Scientist: How does an antibody grip a site of strands and loops where greasy side chains lie among polar groups and lysines? The target is a calcium-mediated lectin domain-containing protein from Rhodobium.

Its sequence is MASKTILLQSIPKNWYMAWNINTQAAFNICVTLKDDSKTYVDNQCNASQSFMPPLSTGYQQVVGSNMQLQITIASSDTIKTVLQPYSVPSDTGAIIGQGYNLLLEDSNDDDYNDLYASIIAWKASG

The starting antibody Fv is VH: EVQLVESGGGLVQPGGSLRLSCEASEIDEDYDLMNWVRQAPGKGLEWVSIIYYEGTTFYADSVKGRFTISRDNSKNTMYLQMNSLRAEDTAVYYCARIPVASSETFWGQGTLVTVSS VL: QSVLTQPPSVSAAPGQKVTISCSGSSSNIEYYDVSWYQQLPGTAPKLLIYDDKKRPSGIPDRFSGSKSGTSATLGITGLQTGDEADYYCGTWEASIMGTVFGGGTKLTVL

The two are predicted to dock like this:
């Protein structure tokens, strides 16, 4: 069993967060997305080699601090991840979006496509 | 009660290397972000590096490529490997736990690194 | 170079009050929790204020914090000679994925 917790510190409290989490692996990959106050994705799992449909998508206001993504693969010994944070500036330079891309490898082929998570937050609801 | 104790500081010549350690008495494994913060004599606090419990690291531009942060979670210990040291790296180096929106912030007492010929 | 801007010094008489400002941007202060630290001479920094305005246990209520937009303020009332210290603001900086600090403010109680 392997597990990994990814801290998403740049996701601000009270902003509105959208997420899309896809898997394409034979292993059963389970994810939880939560902060200190609320769980947004509660241990949702997928063991499909098809990238679609996503394991989870959603859109909610961020309630707490310390946003994190927890990933568990019971049948794997290791989890390798690459996390890329990003900010979206307006044309005046003010930051209007904060986000993350995450790629995950659960085996030794190093293509990092077994899970993709895209998370972005912005200040106001639509 | 969490206590952080740094060690490994000393006098080193420019171009040399030094390894700092920070031992913690207790750490919450799920949320523990560990930092190195330095303070040059008579100057302010400067963030150096952060390591997440799972091993993700980030560095200040002033130390990228020269410093490497690491941790051994089985020993509640964090390390800072400092290579290609320069005079401007002279500082007291603190390890610090700085969680977001939490009173659980802890600082060590610091270890002095002097880079001088 | 300090990402967060603080006045280099402030002073006031015992019993008086003082404020210390901390100016930042939308990548730090505007959207992330601000902490304040006290550093007495020869000691490590100590947390005074977290989450913009909250006090840890043991910090008296004469220390207060506030934030508006991209600026944060530490207030100290009833000044005592033991309050002479350097004071730093700190917060998360999303562009570097790390903590940034103000340049520090030296408080003198005259």
């Amino acid at each position: 069993m392997a597990s990994k917790t990814i801290l998403l510190q740049s996701i601000p409290k009270n902003w509105y967060m959208a997420w899309n989490i896809n898997t394409q692996a034979a292993f059963n990959i389970c994810v939880t997305l939560k902060d200190d106050s609320k769980t947004y994705v509660d241990n949702q799992c997928n063991a499909s080699q098809s990238f679609m449909p996503p394991l989870s998508t959603g859109y909610q206001q961020v309630v707490g601090s310390n946003m994190q993504l927890q990933i568990t693969i019971a049948s794997s010994d290791t989890i390798k991840t690459v996390l890329q944070p990003y900010s979206v500036p307006s044309d005046t330079g003010a930051i209007i979006g904060q986000g993350y891309n995450l790629l995950l490898e659960d085996s030794n082929d190093d293509d990092y496509n077994d899970l993709y998570a895209s998370i972005i937050a912005w200040k106001a609801s639509g | 009660e969490v206590q952080l104790v740094e060690s490994g500081g000393g006098l080193v010549q420019p171009g040399g290397s030094l390894r700092l350690s920070c031992e913690a008495s207790e750490i919450d494994e799920d949320y523990d972000l560990m930092n190195w913060v330095r303070q040059a004599p008579g100057k302010g606090l400067e963030w150096v590096s952060i390591i997440y419990y799972e091993g993700t690291t980030f560095y200040a531009d002033s130390v990228k490529g020269r410093f490497t942060i690491s941790r051994d979670n089985s020993k509640n210990t964090m390390y800072l490997q400092m290579n290609s040291l320069r005079a401007e790296d002279t500082a007291v180096y603190y390890c610090a736990r700085i969680p977001v929106a939490s009173s659980e912030t802890f600082w060590g007492q610091g270890t002095l690194v002097t880079v001088s010929s | 170079q300090s990402v967060l801007t603080q006045p280099p010094s402030v002073s006031a008489a015992p019993g008086q009050k003082v404020t210390i400002s901390c100016s930042g941007s939308s990548s730090n202060i505007e959207y992330y929790d601000v902490s304040w630290y006290q550093q007495l001479p020869g000691t490590a920094p100590k947390l005074l204020i977290y989450d913009d305005k909250k006090r840890p246990s043991g910090i008296p209520d004469r220390f207060s914090g506030s934030k508006s937009g991209t600026s944060a303020t530490l207030g100290i009332t009833g000044l005592q000679t033991g309050d002479e210290a350097d004071y730093y603001c700190g917060t998360w900086e999303a562009s570097i994925m790390g903590t940034v600090f103000g340049g520090g403010t030296k408080l003198t109680v005259l």

Colleague: It has to cover the nonpolar patches while giving buried polar groups a partner. All structures and outcomes here come from prediction, with no binding measured. Numbering is sequential along each chain; H: and L: mark the heavy and light chains, and target residues have no prefix.

Scientist: What happens with methionine in place of L:Ala94, which only grazes Ser10, Ser87 and Gln98 from CDR-L3?

Colleague: Predicted affinity increases greatly, and this candidate becomes the running best. Methionine lies against Trp15, Ile95 and Gln98, with a backbone hydrogen bond to Gln98. Its long, flexible side chain probably fills a hydrophobic patch beyond alanine's reach.

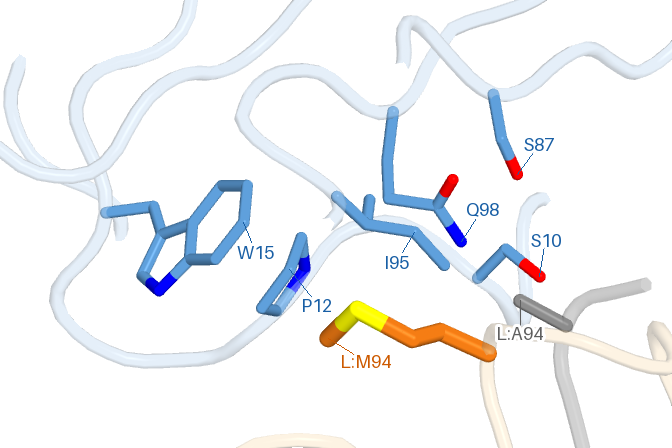
Methionine (orange) in place of L:Ala94 (gray), with target residues in blue, including Trp15, Ile95 and Gln98. Throughout, dashed lines are the polar contacts of just the one model drawn; the text counts only contacts that most of the models share.

Scientist: And glutamate in place of H:Tyr31, a CDR-H1 residue with no consistent target contact?

Colleague: Predicted affinity is about the same, so tyrosine stays. Glutamate merely brushes Leu7, suggesting that neither side chain contributes much.

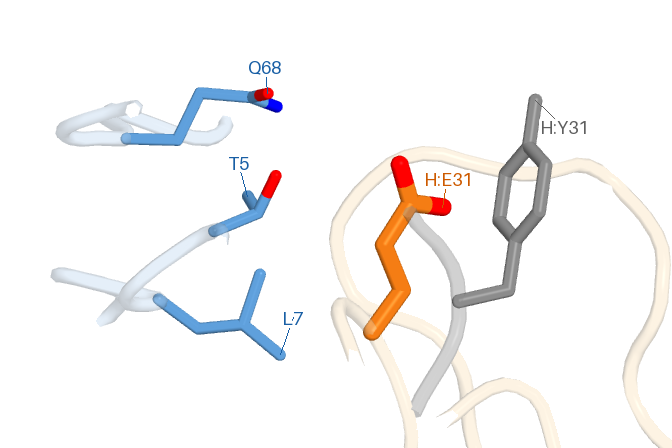
Glutamate in place of H:Tyr31, with Thr5, Leu7 and Gln68.

Scientist: What about threonine in place of H:Asp28 and alanine in place of H:Thr56? The former sits in CDR-H1 without a lasting contact; the latter skims Leu83 and Pro85 from CDR-H2.

Colleague: Predicted affinity increases, and both changes join the running best. H:Ala56 rests on Pro85, while H:Tyr52 gains contact with Pro85 and Tyr100, hydrogen bonding to the latter. H:Thr28 finds no partner. The smaller alanine may let CDR-H2 settle closer, though neither change is tested alone.

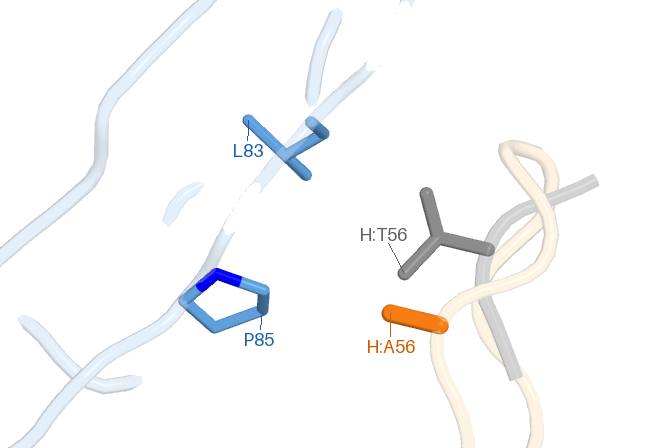
Alanine in place of H:Thr56, with Leu83 and Pro85.

Scientist: Take phenylalanine in place of H:Leu33 and serine in place of L:Tyr31. The CDR-H1 leucine touches Leu7; the CDR-L1 tyrosine covers Pro12, Trp15 and Lys123, and its backbone hydrogen bonds to that of Lys13.

Colleague: Predicted affinity decreases sharply. Phenylalanine reaches Leu7 and Gln9, but serine hardly meets the target, and H:Tyr52 loses Tyr100. Removing the tyrosine ring is a plausible cause, although the bulkier phenylalanine may contribute.

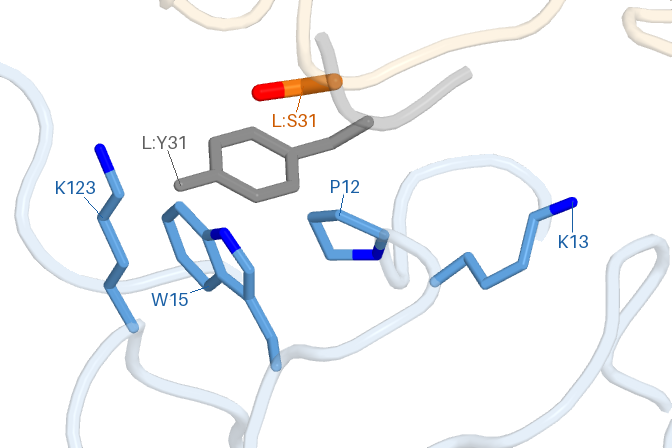
Serine in place of L:Tyr31, with Pro12, Lys13, Trp15 and Lys123.

Scientist: Suppose we put arginine in place of that same L:Tyr31, and tryptophan in place of H:Asp32, which grazes Leu7 from CDR-H1.

Colleague: There is a large decrease in predicted affinity. The antibody cannot be placed reliably on the target, so there are no trustworthy contacts to explain it or to separate the changes.

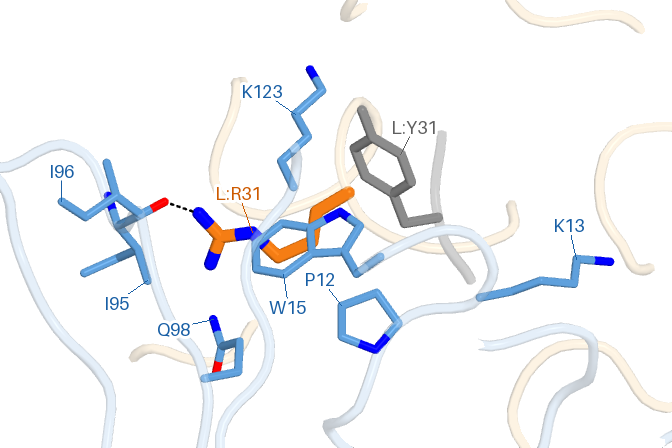
Arginine in place of L:Tyr31, with target residues including Pro12, Trp15 and Lys123.

Scientist: How about phenylalanine in place of L:Tyr32 and proline in place of L:Met94? This CDR-L1 tyrosine touches Ser10 and Pro12 and hydrogen bonds to the Ser10 backbone. In the running best, methionine covers Pro12, Trp15, Ile95 and Gln98, with a backbone hydrogen bond to Ser87.

Colleague: Predicted affinity decreases steeply. Phenylalanine keeps the packing and adds Trp15, but lacks the hydroxyl and loses the hydrogen bond. Proline gives up Pro12 and Trp15. Either loss could matter, and new salt bridges from L:Asp33 and L:Asp51 to Lys13 apparently cannot compensate.

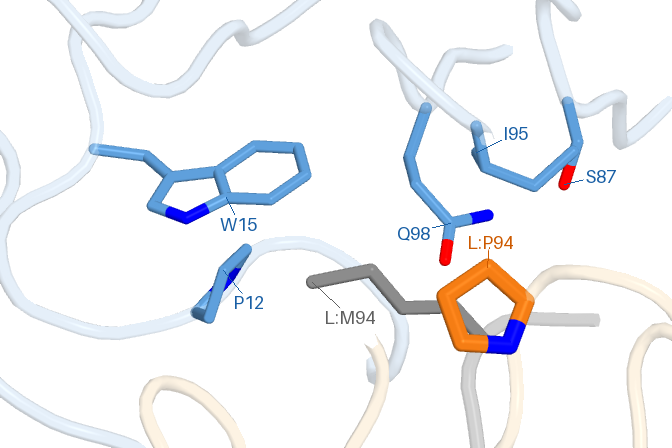
Proline in place of L:Met94, with Pro12, Trp15, Ser87, Ile95 and Gln98.

Scientist: And histidine in place of L:Met94, with glutamine in place of L:Trp92? That CDR-L3 tryptophan lies over Gln9 and Ser10, hydrogen bonding to Ser10.

Colleague: This pair greatly decreases predicted affinity. Glutamine hydrogen bonds to the Gln9 backbone but loses the ring's packing, while histidine keeps methionine's partners except Pro12. I suspect that these more polar side chains cover the surface less well.

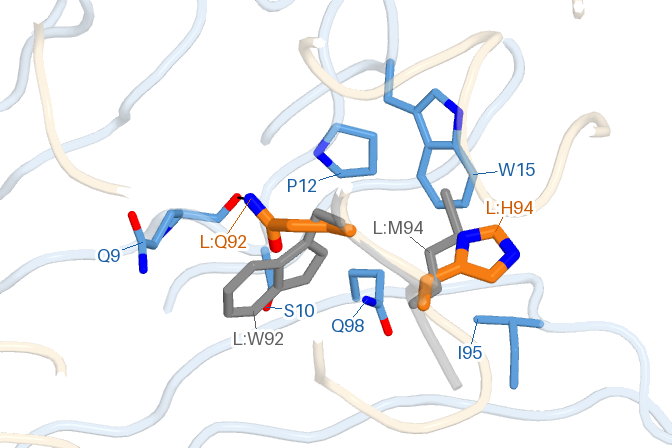
Histidine in place of L:Met94 and glutamine in place of L:Trp92, with target residues including Gln9, Ser10, Pro12 and Trp15.

Scientist: In CDR-H3, what of leucine in place of H:Ile98, which contacts Gln9, and phenylalanine in place of H:Pro99, which just reaches Leu7?

Colleague: Predicted affinity holds roughly level, and neither change is kept. Phenylalanine settles against Leu7, but leucine leaves Gln9 and L:Trp92 loses its hydrogen bond. Gains and losses may cancel.

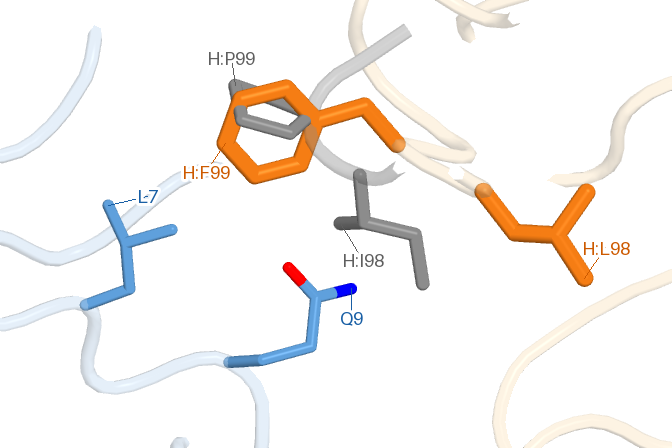
Leucine in place of H:Ile98 and phenylalanine in place of H:Pro99, with Leu7 and Gln9.

Scientist: Consider tryptophan in place of H:Glu54, which rests against Ile6 and Leu83 from CDR-H2, plus threonine in place of L:Met94 on the Trp15 patch.

Colleague: Predicted affinity decreases greatly, and no dependable binding arrangement emerges. Tryptophan might crowd the strands, or threonine might be too short for the patch, but both ideas are conjecture.

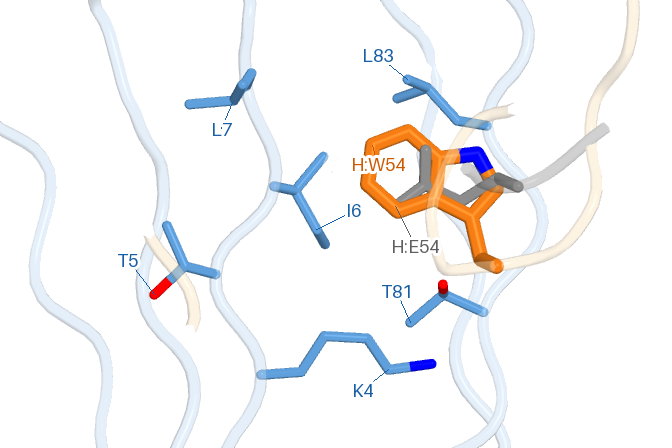
Tryptophan in place of H:Glu54, with target residues including Lys4, Ile6 and Leu83.

Scientist: What about threonine in place of both H:Glu54 and H:Asp30? The aspartate, in CDR-H1, lightly touches Ser3 and Thr5.

Colleague: The decrease in predicted affinity is large. H:Thr30 remains peripheral, H:Thr54 keeps Leu83 but loses Ile6, and H:Tyr52 loses its hydrogen bond to Tyr100. H:Tyr31 also leaves the target. Perhaps the short, branched side chains disturb how both loops sit.

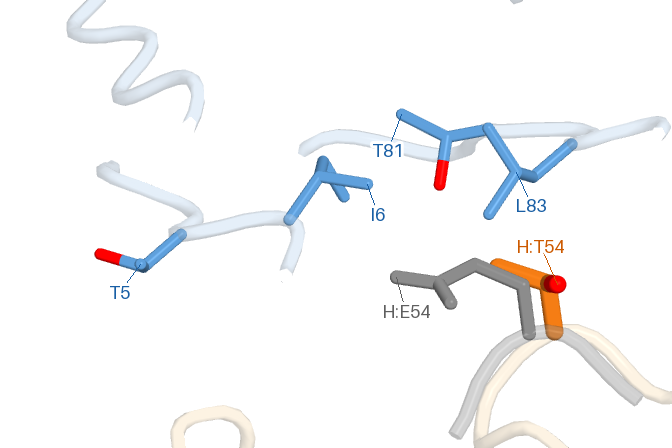
Threonine in place of H:Glu54, with Thr5, Ile6, Thr81 and Leu83.

Scientist: And alanine in place of H:Thr57, with asparagine in place of L:Asp33? The CDR-H2 threonine has no regular partner, and the CDR-L1 aspartate hydrogen bonds to Ser65.

Colleague: Predicted affinity scarcely moves, so the running best stands. Alanine stays out of contact and asparagine preserves the hydrogen bond, which seems not to need a charge.

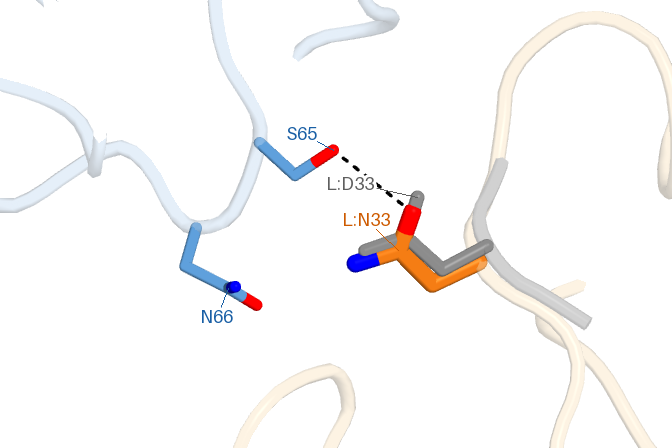
Asparagine in place of L:Asp33, with Ser65 and Asn66.

Scientist: What follows from alanine in place of H:Tyr31, which now touches Thr5 and Leu7, and isoleucine in place of L:Tyr32, the partner of Ser10 and Pro12?

Colleague: Predicted affinity decreases sharply. Alanine retains only Leu7 and isoleucine only Pro12, while H:Tyr52 loses Tyr100. The missing hydrogen bond to Ser10 is a reasonable suspect, since the candidate with phenylalanine there also lacks it, but neither isolates it.

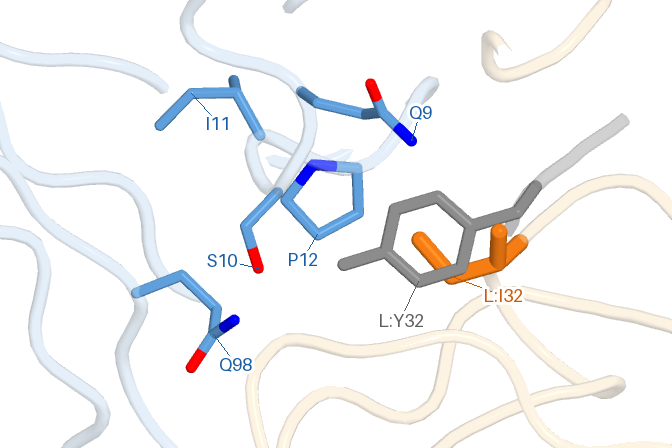
Isoleucine in place of L:Tyr32, with target residues including Ser10, Pro12 and Gln98.

Scientist: How does phenylalanine in place of L:Tyr31 fare, where the ring meets Pro12, Trp15 and Lys123?

Colleague: Predicted affinity is essentially unchanged, and tyrosine stays. Phenylalanine preserves those contacts and the backbone bond to Lys13, and adds Asn14. The hydroxyl appears dispensable here.

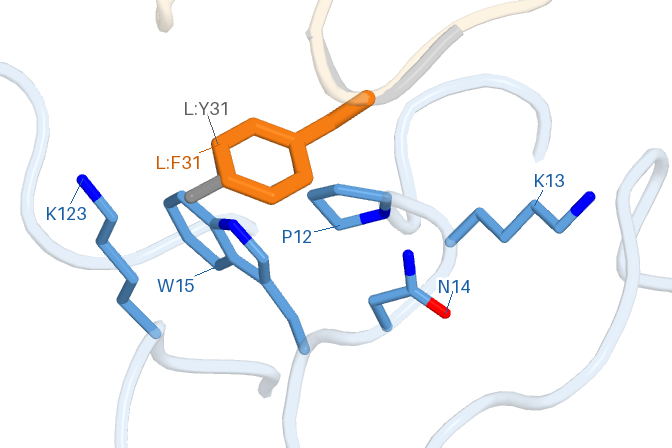
Phenylalanine in place of L:Tyr31, with Pro12, Lys13, Asn14, Trp15 and Lys123.

Scientist: And glutamate in place of H:Tyr31 on this running best, where tyrosine contacts Thr5 and Leu7?

Colleague: Predicted affinity stays about level, so the change is left out. Glutamate keeps Thr5 and forms a salt bridge with Lys4, which may only offset losing Leu7.

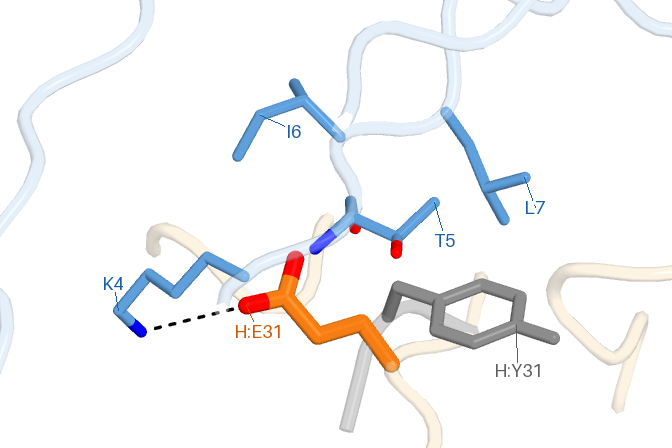
Glutamate in place of H:Tyr31, with Lys4, Thr5, Ile6 and Leu7.

Scientist: Which candidate is best overall?

Colleague: The one carrying L:Met94, H:Thr28 and H:Ala56. Its predicted affinity is far above that of the start, and its interface is modelled with confidence.

Its sequence is VH: EVQLVESGGGLVQPGGSLRLSCEASEITEDYDLMNWVRQAPGKGLEWVSIIYYEGATFYADSVKGRFTISRDNSKNTMYLQMNSLRAEDTAVYYCARIPVASSETFWGQGTLVTVSS VL: QSVLTQPPSVSAAPGQKVTISCSGSSSNIEYYDVSWYQQLPGTAPKLLIYDDKKRPSGIPDRFSGSKSGTSATLGITGLQTGDEADYYCGTWEMSIMGTVFGGGTKLTVL

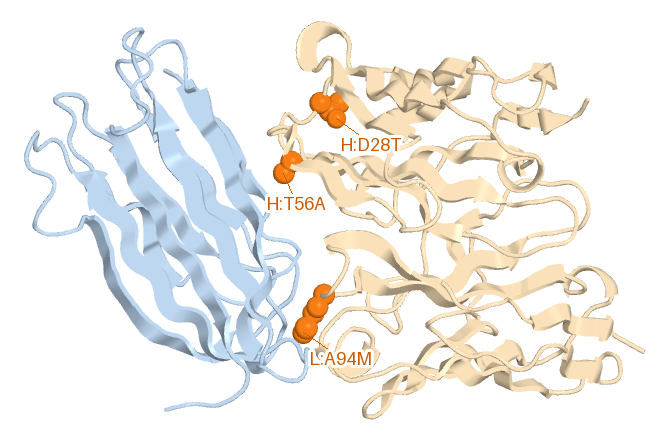
The final complex, with the target pale blue, the binder pale orange and side chains that differ from the start as orange spheres.

Scientist: So what does this target want from a binder?

Colleague: The predictions favor a long, flexible, nonpolar side chain against Pro12, Trp15 and Ile95, as L:Met94 provides; that is the only gain traced to a single change. They also favor aromatic cover along the loop from Gln9 to Lys13: L:Trp92, a ring at L:Tyr31, and L:Tyr32 with its hydrogen bond. On the strands, they favor small H:Ala56 on Pro85, H:Tyr52 bonded to Tyr100, and the reach of H:Glu54 toward Ile6 and Leu83.

They argue against stripping those light-chain rings or swapping out L:Met94 or H:Glu54, although those warnings rest largely on paired changes. An added salt bridge brings no evident predicted gain when it comes at the cost of packing.